A phenylalanine stood on a helix near the start of the target chain, an oily ring in a stretch crowded with arginines. That mix of grease and charge belonged to a bacterial toxin of the RelE/ParE family, from a type II toxin-antitoxin system. The binder set against it was a nanobody of 126 residues. All the structures and binding effects described here were computed, and none was measured.

The target had this sequence: MPPELRRILRRKFIMIDRAASLADLRIPPANHLERLKGQWDGFYSIRVNAQWRVVFRWTGKGAVDVDFIDYHK

The nanobody began with this one: QVQLVESGGGLVQPGGSLRLSCAASGFFFDGFTMNWVRQPPGKGLEWVSGISPGGDSTTYADSVEGRFTIIRDNDKKMVYLQMTSLKTEDTAVYYCAKDRTVRLSVSPDLSTLTSEGQGTQVTVSS

Predicted complex (target, then binder):
């Protein structure tokens, strides 16, 4: 994994850890917080870059089942 | 899928040293706390040590503090447990465990930890 991508991912994980609610992850707007459909139904995503997203379920108090996926179209 | 593969165990004399290794794959390793847990013969699981995602914070069970050192290498996706001054009571199967939750701090709460490997046996005897 490229060092720049690793740095971005660590920053996104910090945001997730510190979020008091799902709405907190709409800031900054560049997160593009989105509820996923299809095979990822029940998951949310925040953007890492044009190709990658962090995906997770929200428990009301924090994120679980966190993964990193290729989401380019 | 998440995989954790432990190695480096063996038979050592009291006072000896071992270095355990854990190779991780199938997840964004850098983002999670990592832990060592152990199971002594005929006993339940016991938390041993944990390390934060960045590697800047480490914690230890009282029984191993000062003797064991947890280390991670995020580039190689490895966790290590450097064990020194080993005692017969350290005899156990040692497991590498990932915290299922996203958090920056180590929690010695076994309920959030998952181990995927078969563990590595450490036997300390004369």

Residues were numbered straight along each chain, with no antibody numbering scheme. Each mutant was made from the best design so far, which I will call the working design, and then compared with it.

We began with R103N, in the nanobody's long third binding loop, CDR3. The starting design had no reliable placement on the toxin, so I could assign no contacts to R103 or to any of its other residues. The predicted change in binding was a decrease. The mutant could not be placed either, which left the cost of losing this long, positive side chain unexplained.

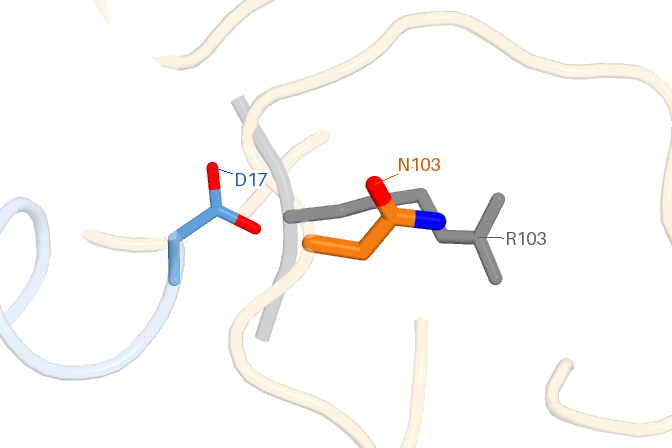
R103N is shown near target D17, with the old side chain in gray, the new one in orange and the target in blue. Only one of the repeated predictions is pictured each time, with dashes for its possible hydrogen bonds; the text goes by what most predictions agree on, which may be fewer bonds.

One position earlier, V102D exchanged a small, branched hydrocarbon for an acid. The model suggested that this left affinity lower than before. The complex was still uncertain, but a carboxylate is costly to take out of water, so the position may have preferred something nonpolar.

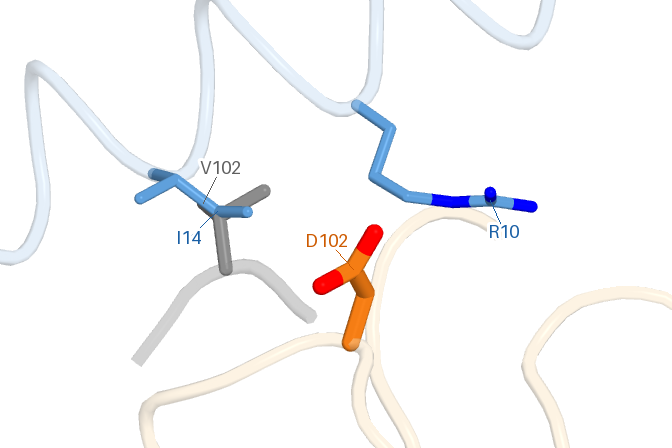
V102D is shown with target R10 and I14, with the old binder laid onto the new pose.

D30A took us to the first binding loop, CDR1, and trimmed an aspartate back to a methyl group. Per the model, it probably lowered affinity. No dependable contacts emerged, though an acid could plausibly have been useful against a toxin with so many arginines.

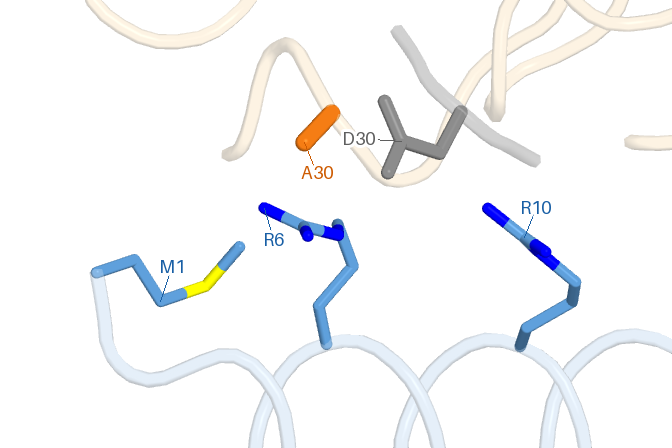
D30A is shown with target M1, R6 and R10.

Next door, G31K put a long, positive side chain where the binder had none. With the lysine present, predicted binding appeared diminished. The geometry remained unsettled, so I could not separate the added bulk and charge from the loss of glycine's backbone freedom.

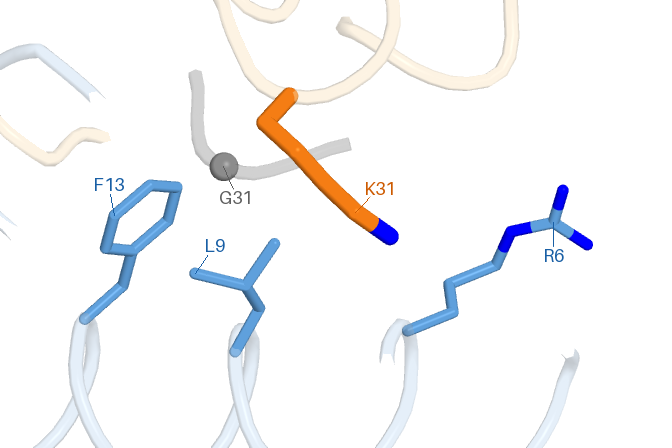
G31K appears beside target R6, L9 and F13.

D30V returned to the CDR1 aspartate, this time with more hydrocarbon than alanine had offered. Set against the working design, its computed binding was judged worse. Again there was no trustworthy pose. Both replacements had removed the negative charge, which suggested that extra nonpolar surface could not stand in for it.

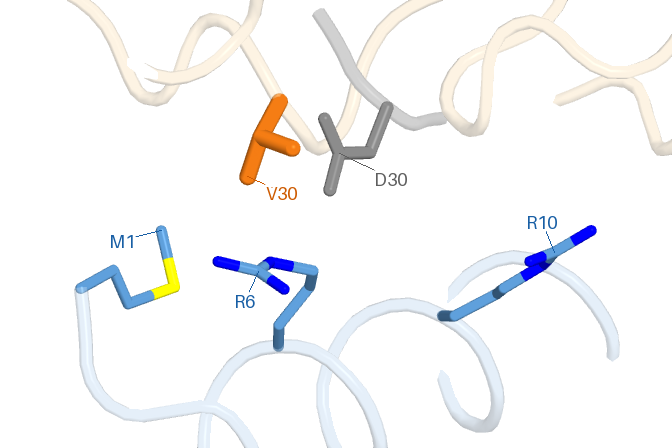
D30V appears beside target M1, R6 and R10.

Back in CDR3, T101S kept a hydroxyl and dropped a methyl group. The binder was expected to hold the target about as tightly as before. It still found no definite position on the toxin, and the methyl seemed to matter little. The threonine stayed.

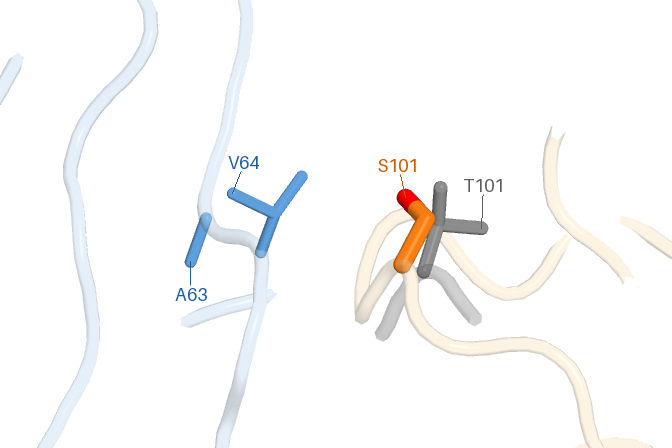
T101S is drawn with target A63 and V64.

Toward the far end of that loop, T112D replaced a neutral, polar side chain with a negative one. The computed effect was a drop in binding. With neither version convincingly docked, there were no contacts to explain it.

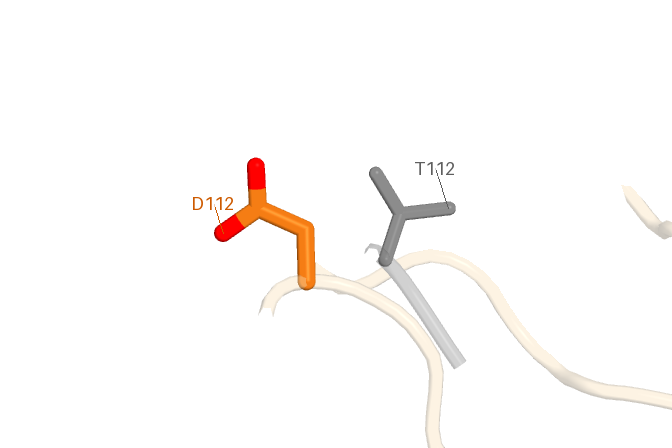
T112D is shown with no target residue close enough to be drawn.

G31Y gave the CDR1 glycine an aromatic ring tipped with a hydroxyl. The model pointed to lower affinity than before, and the placement stayed ambiguous. Since tyrosine is neutral, positive charge could not be the whole story at this position.

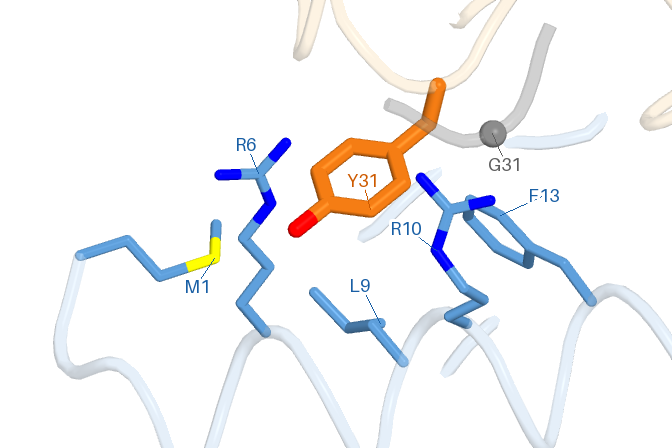
G31Y is drawn among target M1, R6, L9, R10 and F13.

G31W put the largest side chain of all in the same spot. According to the model, it probably reduced affinity, once more without a credible pose. Lysine, tyrosine and tryptophan together suggested that the loop needed either the space or the flexibility that glycine provided.

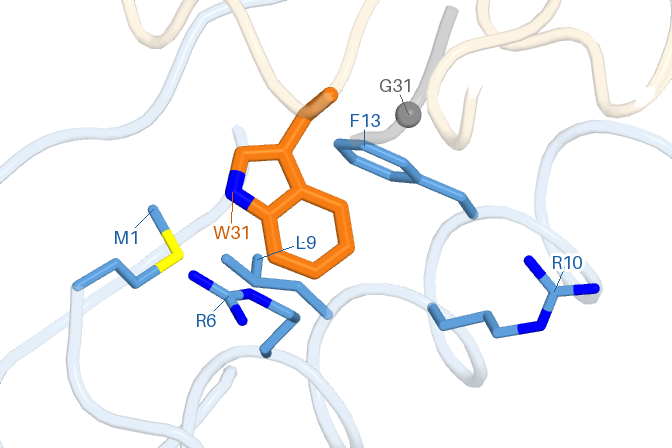
G31W is drawn among target M1, R6, L9, R10 and F13.

T101I, also made on the unplaced starting design, kept the branched shape of the CDR3 threonine but exchanged its hydroxyl for an ethyl group. In its presence, predicted binding appeared greatly enhanced. The nanobody now took up a definite position, with I101 resting against target K61. Lysine has a long hydrocarbon stem beneath its charge, and isoleucine suits such a surface. Since serine had changed little, I inferred that the larger, fully nonpolar side chain made the difference. T101I became the working design.

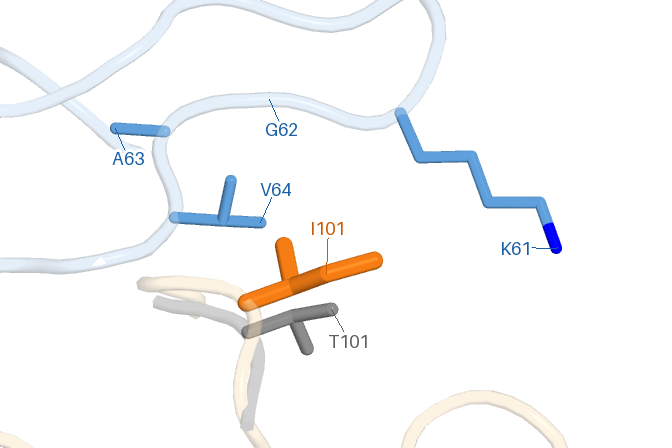
T101I is shown with target K61, G62, A63 and V64.

On that background, R100K swapped one positive residue for another near the start of CDR3. The arginine had only grazed target A63, V64 and D65. Compared with the working design, the mutant's predicted binding was judged about equivalent. Lysine brushed the same residues, so arginine's particular head group seemed dispensable. With nothing gained, R100 remained.

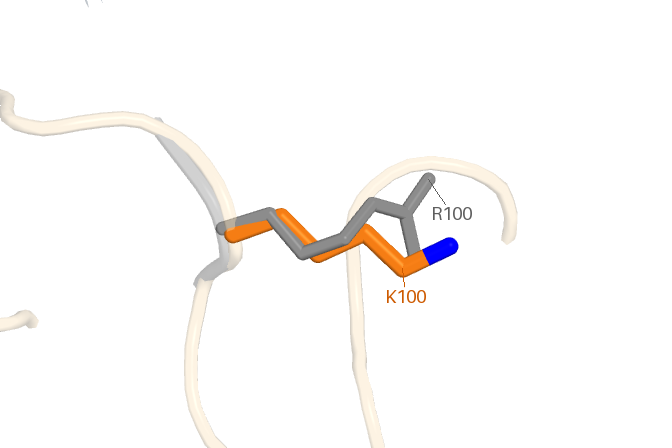
R100K is shown with no target residue near enough to be drawn.

P108R replaced a proline in the middle of CDR3 that had no lasting contact with the toxin. In the prediction, the binder probably held on just as tightly. The arginine found no regular partner either, consistent with a position outside the interface, and it was not kept.

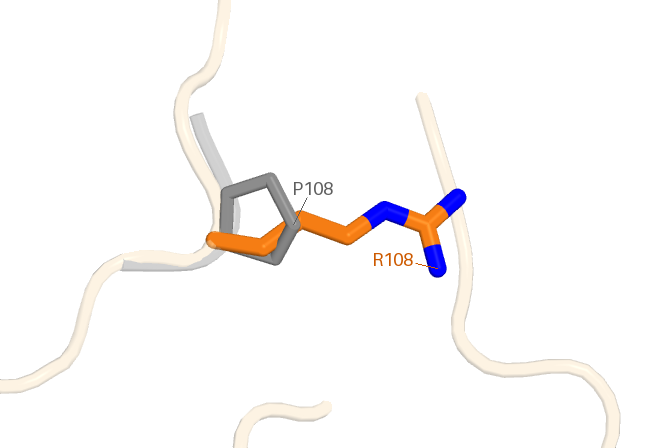
P108R appears without target residues, none being close enough to draw.

F28L exchanged an aromatic ring in CDR1 for a smaller, branched hydrocarbon. The binder's F28 had nestled among target M1, R6, L9, R10, F68 and F13, the helix phenylalanine I opened with. The predicted change was a large decrease in binding. Leucine reached only F13 and F68. Over in CDR3, I101 also lost its packing against target K61, and V102 against target A63. The ring had apparently helped seat the whole nanobody.

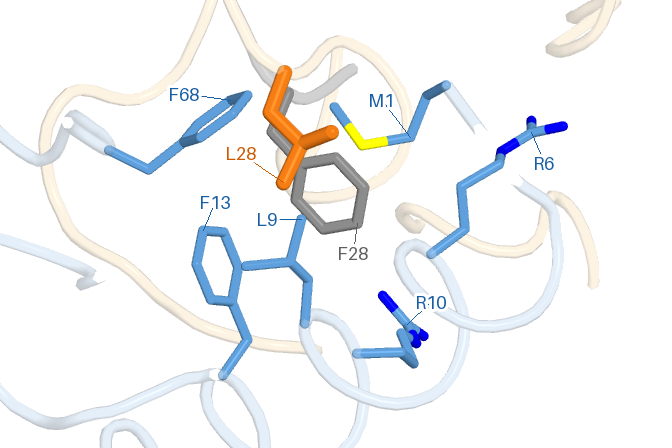
F28L is shown among target M1, R6, L9, R10, F13 and F68.

F28Q offered a flexible, polar amide to the same cluster of target side chains. The model suggested that affinity ended up far lower, and the complex lost its well-defined arrangement. Glutamine was presumably a poor match for a surface made of rings, aliphatic groups and arginine stems.

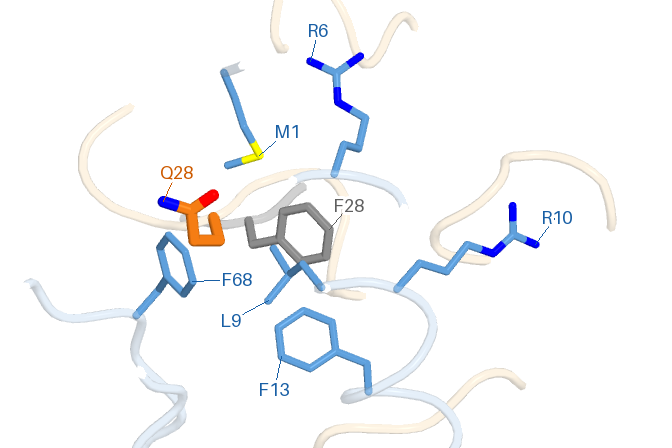
F28Q is shown among target M1, R6, L9, R10, F13 and F68.

F28I replaced that ring with a hydrocarbon that branches close to the backbone. Per the model, it probably cut affinity sharply, and this mutant could not be placed reliably either. Taken with leucine, it implied that being hydrophobic was insufficient here, and that phenylalanine's size and flat shape mattered.

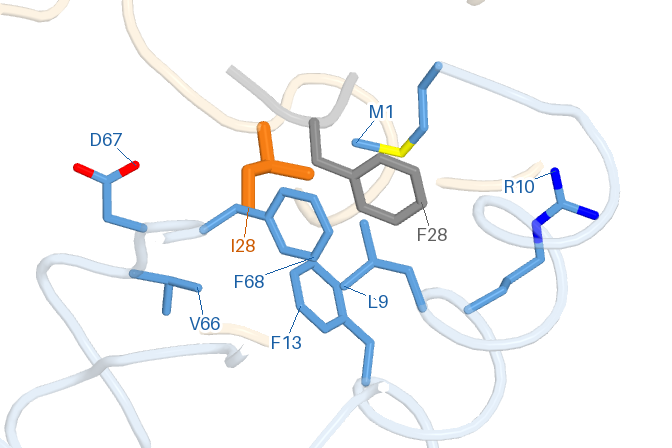
F28I is shown with target M1, L9, R10, F13, V66, D67 and F68.

T112D then came up again, now on the design carrying T101I, where T112 made glancing contact with target K61. With the aspartate present, modelled binding appeared enhanced. D112 lay against K61 and formed a salt bridge with it. The same substitution had been unfavorable in the starting design, so the acid probably paid off only once I101 had settled the loop beside the lysine. The working design became T101I/T112D.

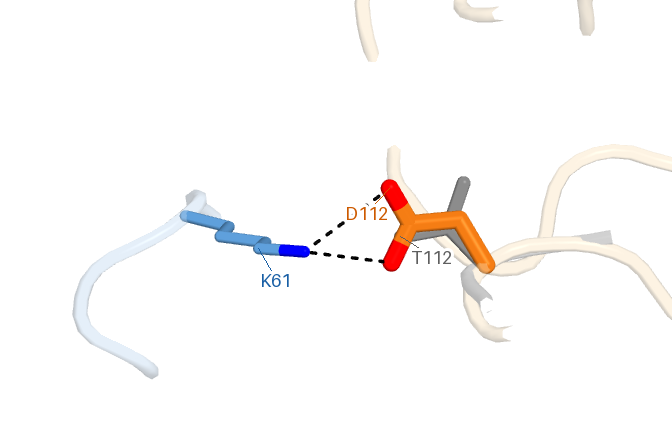
T112D is drawn with target K61.

R100W put a broad, rigid ring system where the CDR3 arginine had been skimming target A63, V64 and D65. Against the working design, its computed binding was judged far worse, and a clear pose was lost. Since lysine had been tolerated, the position may have needed a slender, flexible side chain, a positive charge, or both. The arginine's light contacts alone did not explain so large a loss.

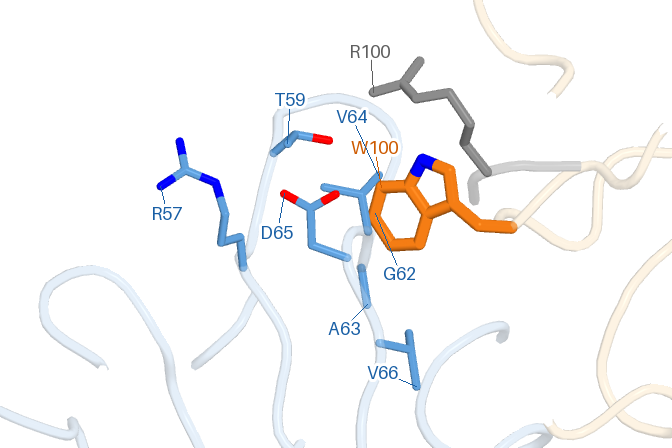
R100W is laid onto the earlier design's pose, with target R57, T59 and G62 through V66.

G31M introduced a flexible, nonpolar side chain in CDR1, where the glycine had just brushed target F13. The binder was predicted to hold the target much less tightly. Methionine did pack against target R6, L9, R10 and F13, and binder V102 gained contact with target V66. But binder F28 lost its hold on R6, L9 and R10. The methionine seemed to have competed with the ring for the same surface. Such crowding could also fit the earlier large residues at position 31, although their poses were too uncertain to tell.

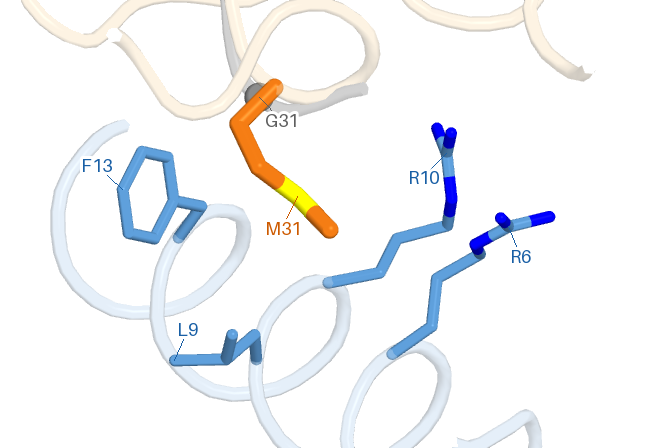
G31M is shown with target R6, L9, R10 and F13.

The best design overall was therefore T101I/T112D, predicted to bind far better than the start, with an interface modelled at moderate confidence.

Its sequence was: QVQLVESGGGLVQPGGSLRLSCAASGFFFDGFTMNWVRQPPGKGLEWVSGISPGGDSTTYADSVEGRFTIIRDNDKKMVYLQMTSLKTEDTAVYYCAKDRIVRLSVSPDLSDLTSEGQGTQVTVSS

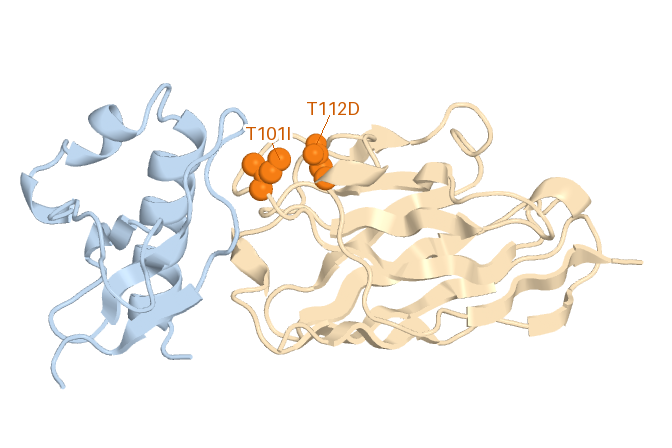
The whole final complex is shown with the target in pale blue, the binder in pale orange and the side chains changed by T101I/T112D as orange spheres.

So what did this toxin want from a binder? Around its helix, the predictions favored a nonpolar center with acids at the edge. Binder F28 lay among target M1, R6, L9, R10, F13 and F68, and none of the replacements tried came close to it. Binder D30 formed salt bridges with target R6 and R10, which in hindsight offered a reason for the losses with alanine and valine. Other contacts were never tested by substitution: binder F32 rested on target F13 and V66, while in the nanobody's framework D75 paired with target R6 and N74 made a backbone hydrogen bond to it.

In CDR3, the predictions favored branched, nonpolar side chains, again with acids nearby. I101 lay against target K61 and V64 and brought the largest predicted gain. V102 touched target F13, I16 and A63, and its backbone was hydrogen bonded to that of A63. L104, also untested, met target I14 and D17, with a backbone hydrogen bond to the latter. Binder D109 and D112 both paired with the charge of target K61, though D112 helped only with I101 in place.

The predictions went against replacing the ring at binder position 28, removing the acid at 30, adding an acid at 102, and trading the arginine at 103 for asparagine. They also went against bulk at two positions that had hardly touched the toxin. They favored keeping a flexible, positive side chain at 100, and keeping glycine at 31, where it seemed to leave room for F28.